The target is a carrier domain-containing protein from Pseudonocardiaceae, possibly just one domain of it. The site combines a helical surface with a loop at the target's N-terminus.

Target sequence: MVMPVAASEHQLRQETHALVGAMAPQPTSELTDRTRLVGDLGYDSVRLIELMMALEQMFDLPRVEQDIVDPAGTVGDVVRLVLEINGRPA

The binder is a nanobody (VHH), and the first working design is: QVQLQESGGGLVQAGGSLRLTCALSERNVIAVEMGWFRQPPGKEREFVASLRVLSGTAHYTDSVKGRFTISRDNAENTLYLQMNSLKTEDTAVYYCAAKVFGRNRPYRLTEYWGQGTQVTVSS

Predicted structure:
């Protein structure tokens, strides 16, 4: 059994950035909170769903039916969602 | 196919050092977490150390803090456990474990285990 790790805001941000970049259809060398998921990284609607499912599994998050990532959204929007679901202030 | 292969175990005197290696066979994966567990003779398997691969954050069980260091080589997709100041109580079979996503559908987090490598620390 691999032990779950307690997560700080910094760790959650770092891991979210890394996963979003790793799953990006169009990889980039500079990924920031302002980087657009669709416009810059090439995500489509299916890939956005897969990203959310991966984040839920990676961070052991509850399923959030109402939080669909906006096609115009940025990496920063995903980070805020992860932080909010983990009970951290936005 | 994902497989984990441990190596580096053996017989060592107390106070000595060993470095365990765990090679992940599949490169088309996103590793999220990797770690080491051990099973001492006649006891249940217990957590030793883990690495959150995407952030580099490491965690250790109390009995090994300051003596063991977990690390990873991104280029070779290999996990290490540097074990210093070994004690007879560290005698166990050491197992590598990993949680990974495949890069293709479905993106399901799956946990894999190695077969183990024996570490024996003599007084």
């Amino acid at each position: 059994m691999v032990m779950p790790v307690a997560a700080s805001e910094h760790q959650l941000r770092q891991e979210t950035h890394a996963l979003v970049g790793a799953m990006a259809p169009q990889p980039t060398s500079e990924l920031t909170d302002r980087t657009r998921l669709v416009g810059d990284l090439g995500y489509d609607s299916v890939r956005l769903i897969e990203l959310m499912m991966a984040l839920e599994q990676m961070f052991d998050l509850p399923r959030v039916e109402q939080d669909i990532v906006d096609p115009a959204g940025t990496v920063g929007d995903v980070v805020r969602l992860v932080l909010e679901i983990n009970g951290r202030p936005a | 196919q994902v497989q984990l292969q441990e190596s580096g175990g053996g017989l060592v005197q107390a106070g000595g050092s060993l470095r365990l290696t765990c090679a992940l066979s599949e490169r088309n994966v996103i590793a999220v977490e990797m770690g080491w567990f051990r099973q001492p003779p006649g006891k249940e398997r217990e957590f030793v150390a883990s690495l959150r691969v995407l952030s580099g954050t490491a965690h250790y069980t109390d009995s090994v803090k300051g003596r063991f260091t977990i690390s990873r080589d991104n280029a070779e997709n290999t996990l290490y456990l540097q074990m210093n100041s070994l004690k007879t109580e560290d005698t166990a079979v050491y197992y590598c474990a990993a949680k990974v996503f495949g890069r293709n559908r479905p993106y399901r987090l799956t946990e894999y285990w190695g077969q183990g490598t024996q570490v024996t620390v003599s007084s």

Residues are numbered sequentially along each chain, not by an antibody scheme, and all mutations are in the binder. The structures and outcomes here are computed predictions, plausible but not confirmed by measurement.

## Trial 1: F101Y

Problem: What does adding a hydroxyl through F101Y do in CDR3?

Solution: Predicted binding is greatly reduced. F101 rests against target A54 and Q57, whereas the tyrosine variant cannot be placed reliably on the target. The hydroxyl may be buried without a partner. F101 stays.

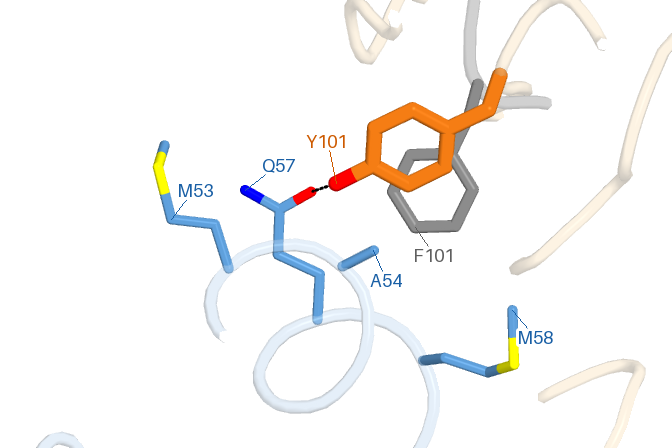
F101Y, with the old side chain gray, the new one orange, and target M53, A54, Q57 and M58 blue. Dashes in these pictures mark polar contacts in a single prediction; the text follows the consensus of the predictions, so the two can differ.

## Trial 2: R105K

Problem: R105K exchanges one positive CDR3 residue for another. What follows?

Solution: The exchange sharply reduces predicted binding. R105 has no consistent target contact, and the variant's placement is uncertain, so contacts do not explain the loss. The working design keeps arginine.

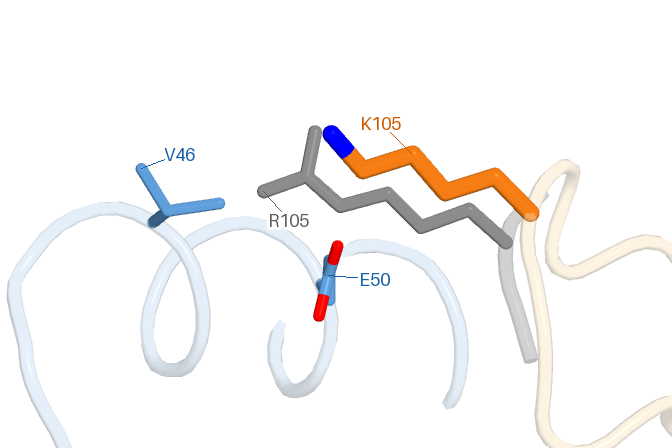
R105K with target V46 and E50.

## Trial 3: R108Q

Problem: How does R108Q, which removes a CDR3 charge, fare?

Solution: Predicted binding is much reduced, and the mutation is dropped. R108 only grazes target Q57, too little contact to explain why the variant lacks a dependable binding mode.

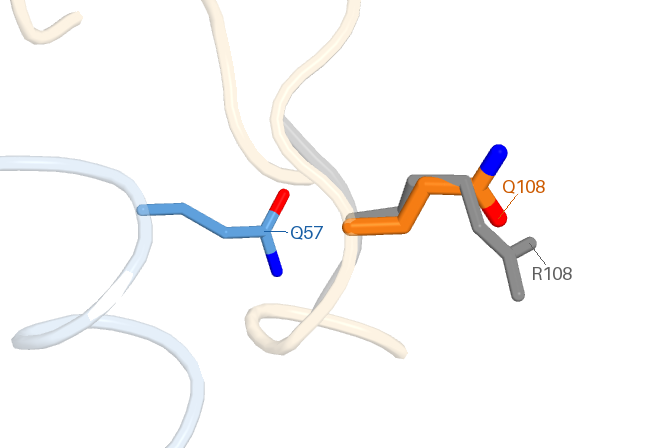
R108Q with target Q57.

## Trial 4: L54R

Problem: What happens when L54R puts a long, charged side chain in CDR2?

Solution: There is a large reduction in predicted binding. L54 nestles among target E15, A18, L19 and M58, while arginine yields no reliable complex. Despite the acidic E15, this mostly nonpolar patch probably suits neither its charge nor its length. L54 remains.

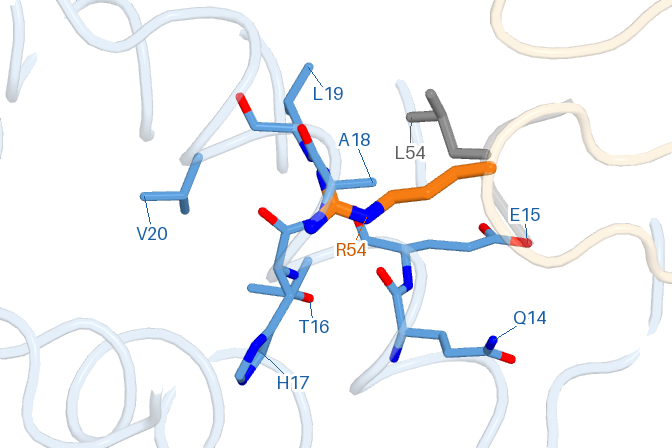
L54R laid onto the working design's pose, with target residues including E15, A18 and L19.

## Trial 5: L54F

Problem: L54F offers a nonpolar ring at the same CDR2 position. What is the effect?

Solution: Predicted binding is again greatly reduced, so leucine is kept. Its fit against target A18, L19 and M58 gives way to an uncertain arrangement. Hydrophobicity alone seems insufficient, and the rigid ring may be too large.

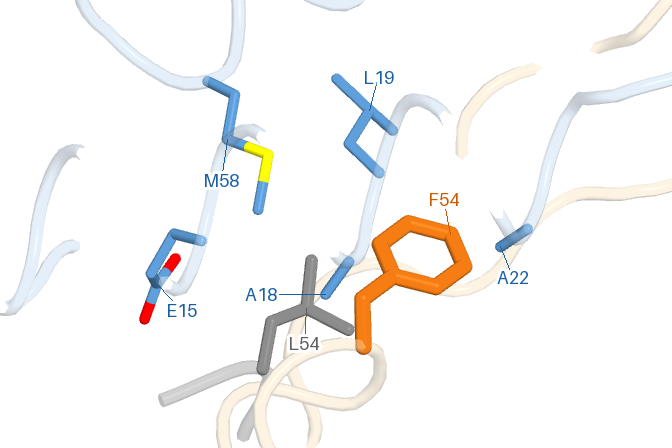
L54F with target E15, A18, L19, A22 and M58.

## Trial 6: L109F

Problem: How does the design respond to an aromatic residue in CDR3, through L109F?

Solution: Its predicted binding is strongly reduced. L109 lies against target Q57 and hydrogen-bonds to it through the binder backbone, but the variant has no clear placement. Extra bulk could displace that backbone. L109 stays.

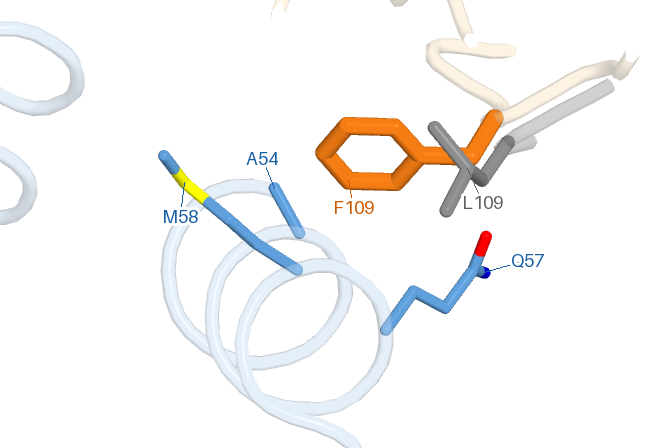
L109F with target A54, Q57 and M58.

## Trial 7: V32L

Problem: V32L adds one carbon in CDR1. Does it matter?

Solution: Yes, predicted binding is reduced by a wide margin. V32 touches target M58, and with leucine the complex becomes uncertain. Valine may already fill the available space, and it is retained.

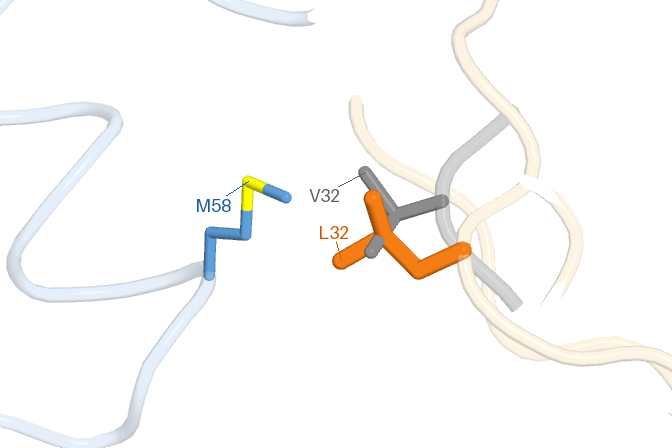
V32L with target M58.

## Trial 8: L54D

Problem: What does a short acidic side chain, L54D, do in CDR2?

Solution: It greatly reduces predicted binding and is discarded. No trustworthy contacts replace those of leucine. Aspartate would plausibly give up nonpolar contact with target L19 and M58 while repelling target E15.

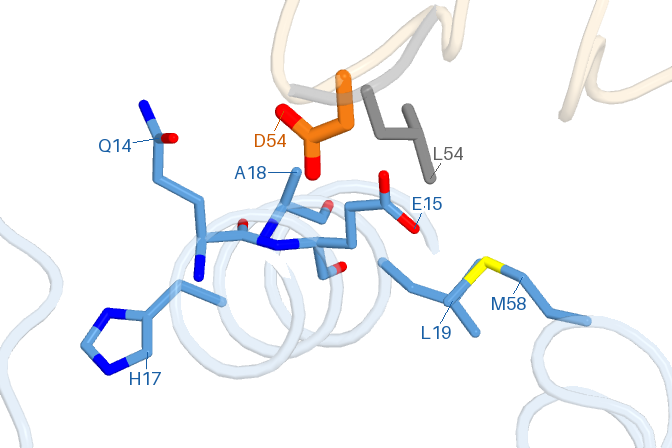
L54D superimposed on the working design's pose, with target residues including E15, A18, L19 and M58.

## Trial 9: L109I

Problem: L109I keeps this CDR3 side chain's size but moves its branch. What results?

Solution: Predicted binding is heavily reduced. Leucine's contacts with target Q57 have no reliable counterpart in the variant. Together with L109F, this suggests that shape matters, perhaps for positioning the backbone hydrogen bond. Leucine remains.

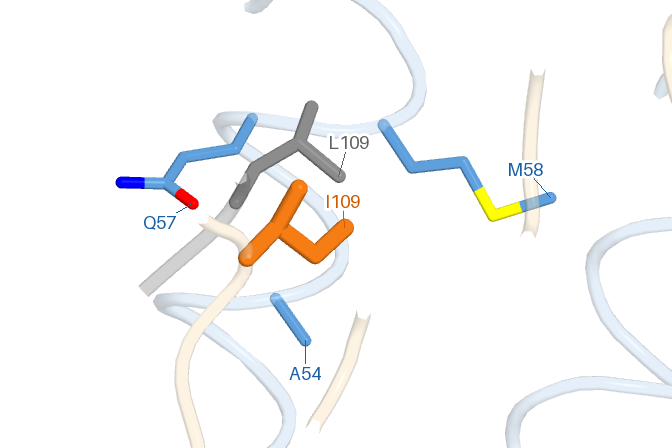
L109I with target A54, Q57 and M58.

## Trial 10: F101W

Problem: How does a larger ring in CDR3, F101W, compare with the working design?

Solution: Predicted binding is much reduced, and F101 is kept. The variant finds no convincing position, possibly because tryptophan overfills the space phenylalanine occupies beside target A54 and Q57.

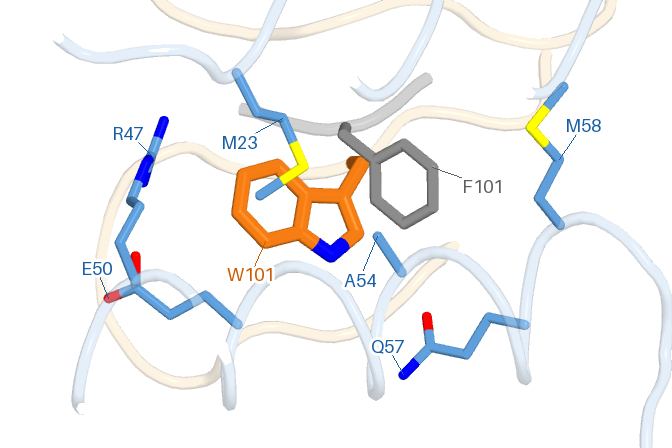
F101W with target M23, R47, E50, A54, Q57 and M58.

## Trial 11: F101I

Problem: What if F101I replaces that ring with a smaller, branched group?

Solution: This also reduces predicted binding sharply, leaving the interface undefined. Isoleucine may not cover target A54 and Q57 as a flat ring does. All three replacements point to a close fit for phenylalanine, which stays.

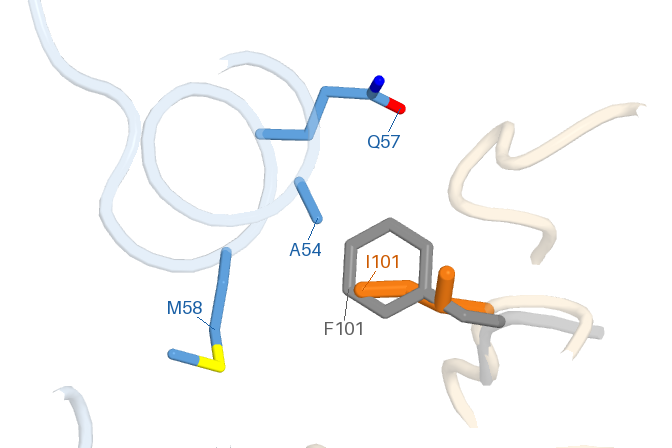
F101I with target A54, Q57 and M58.

## Trial 12: S55P

Problem: S55P introduces proline into CDR2. How does predicted binding respond?

Solution: It is greatly reduced. S55 touches target E15 and hydrogen-bonds to it, while the variant cannot be positioned with confidence. Proline lacks both the hydroxyl and the backbone NH, so it probably forfeits that bond and may distort the loop. Serine is retained.

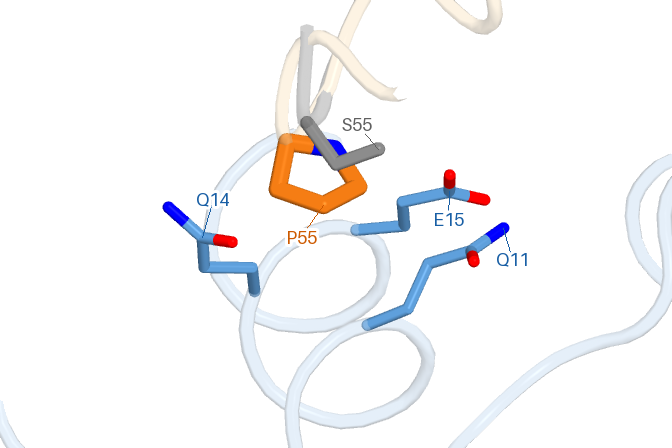
S55P laid onto the working design's pose, with target Q11, Q14 and E15.

## Trial 13: E111L

Problem: What comes of making an acidic CDR3 residue nonpolar with E111L?

Solution: Predicted binding is strongly reduced, so E111 stays. Glutamate only brushes target M1 in the working design, and the variant's contacts are unreliable, leaving the cause unclear.

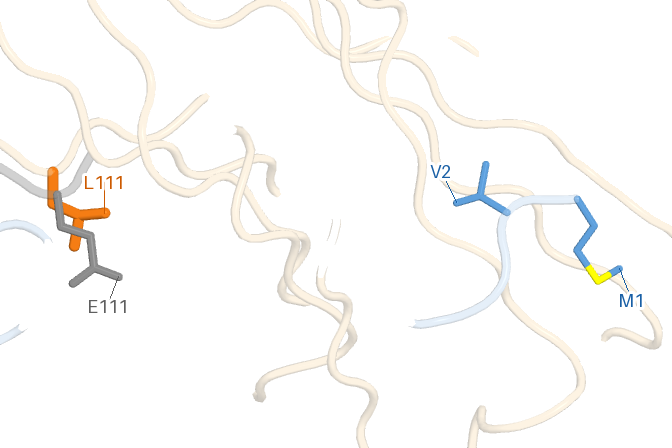
E111L with target M1 and V2.

## Trial 14: H59Y

Problem: H59Y puts a longer, hydroxyl-tipped aromatic in CDR2. What is the effect?

Solution: Predicted binding is greatly improved. H59 rests on target V5, whereas Y59 hydrogen-bonds to target Q11. Elsewhere, binder F37, F47 and A97 gain contacts with target M3, P4 and M1, respectively. Tyrosine's reach to the helix may help seat the target's N-terminal loop against the nanobody framework. H59Y enters the working design.

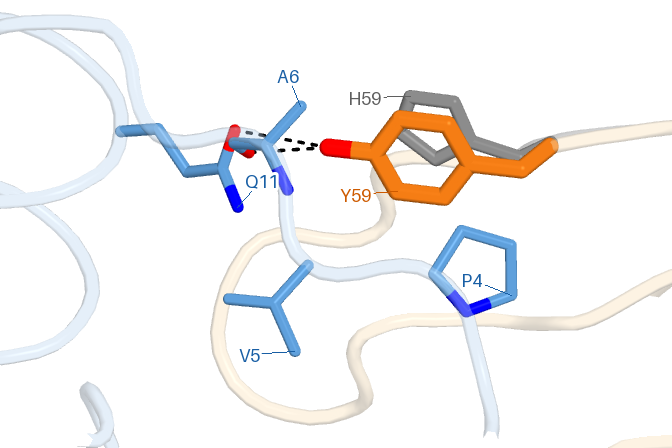
H59Y with target P4, V5, A6 and Q11.

## Trial 15: P106G

Problem: With Y59 in place, what does loosening the CDR3 backbone through P106G do?

Solution: It improves predicted binding and is carried forward. Proline and glycine both only skim target E50, so direct contact does not explain the gain. Added flexibility might let neighbouring binder residues such as Y107 settle more favorably.

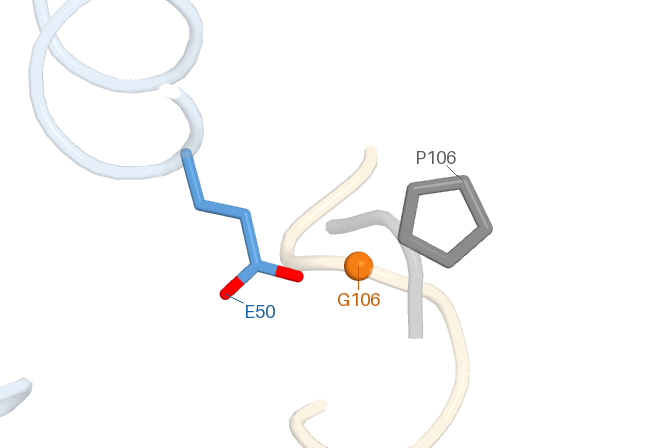
P106G with target E50.

## Trial 16: T57V

Problem: T57V swaps a hydroxyl for a methyl in CDR2 of the H59Y/P106G design. What follows?

Solution: Predicted binding is essentially unchanged. Both side chains lie against target Q11, suggesting that the hydroxyl contributes little. Binder E33 loses its contact with target M3, without an evident net cost. The working design keeps T57.

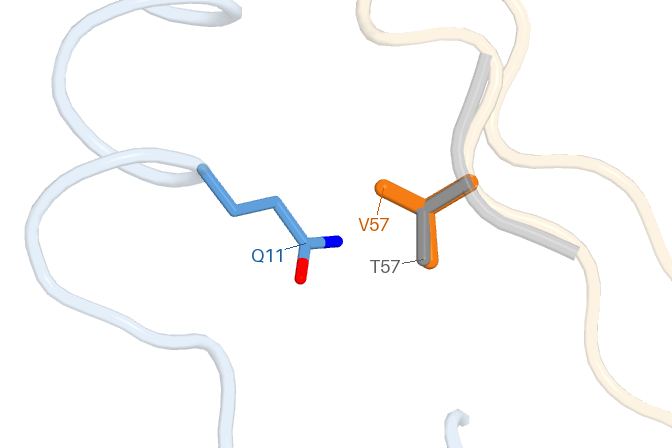
T57V with target Q11.

## What the predictions favor

The best design is H59Y/P106G, with a confidently modelled interface and predicted binding greatly improved over the start.

Final sequence: QVQLQESGGGLVQAGGSLRLTCALSERNVIAVEMGWFRQPPGKEREFVASLRVLSGTAYYTDSVKGRFTISRDNAENTLYLQMNSLKTEDTAVYYCAAKVFGRNRGYRLTEYWGQGTQVTVSS

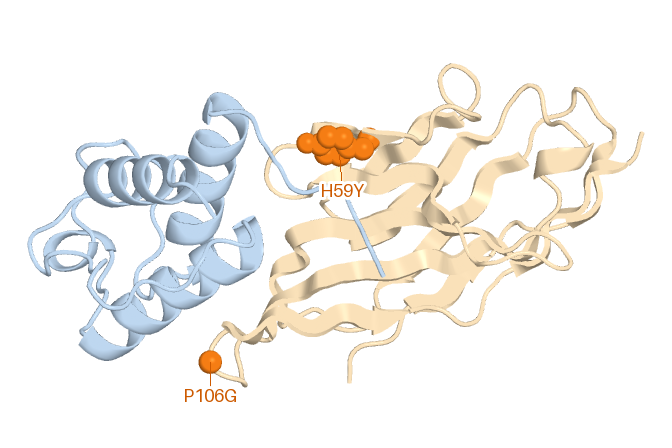
The final complex, with the target pale blue, the binder pale orange and the H59Y/P106G mutations as orange spheres.

On the target's helices, the predictions favor closely fitted nonpolar side chains: leucine at binder position 54 against target A18, L19 and M58, valine at 32 against target M58, phenylalanine at 101 against target L19, A54, Q57 and M58, and leucine at 109 beside target Q57.

Polar contacts accompany this core. Serine at binder position 55 hydrogen-bonds to target E15, which also forms a salt bridge with binder R52. Binder R103 bonds to the backbone of target A22, and binder Y107 to target R47 and Q57, although R52, R103 and Y107 are untested by mutation. The predictions also favor tyrosine at 59, bonding to target Q11, and glycine over proline at 106. The binder's framework aromatics F37, F47 and W113 support the target's N-terminal loop, while position 57 accepts threonine or valine.

The changes to avoid, by these predictions, are charge or an aromatic ring at binder position 54, extra bulk at 32, altered size or shape at 101 and 109, and proline at 55. Binder R105, R108 and E111 are also best retained, since sparse contact with this target does not make a residue safe to replace.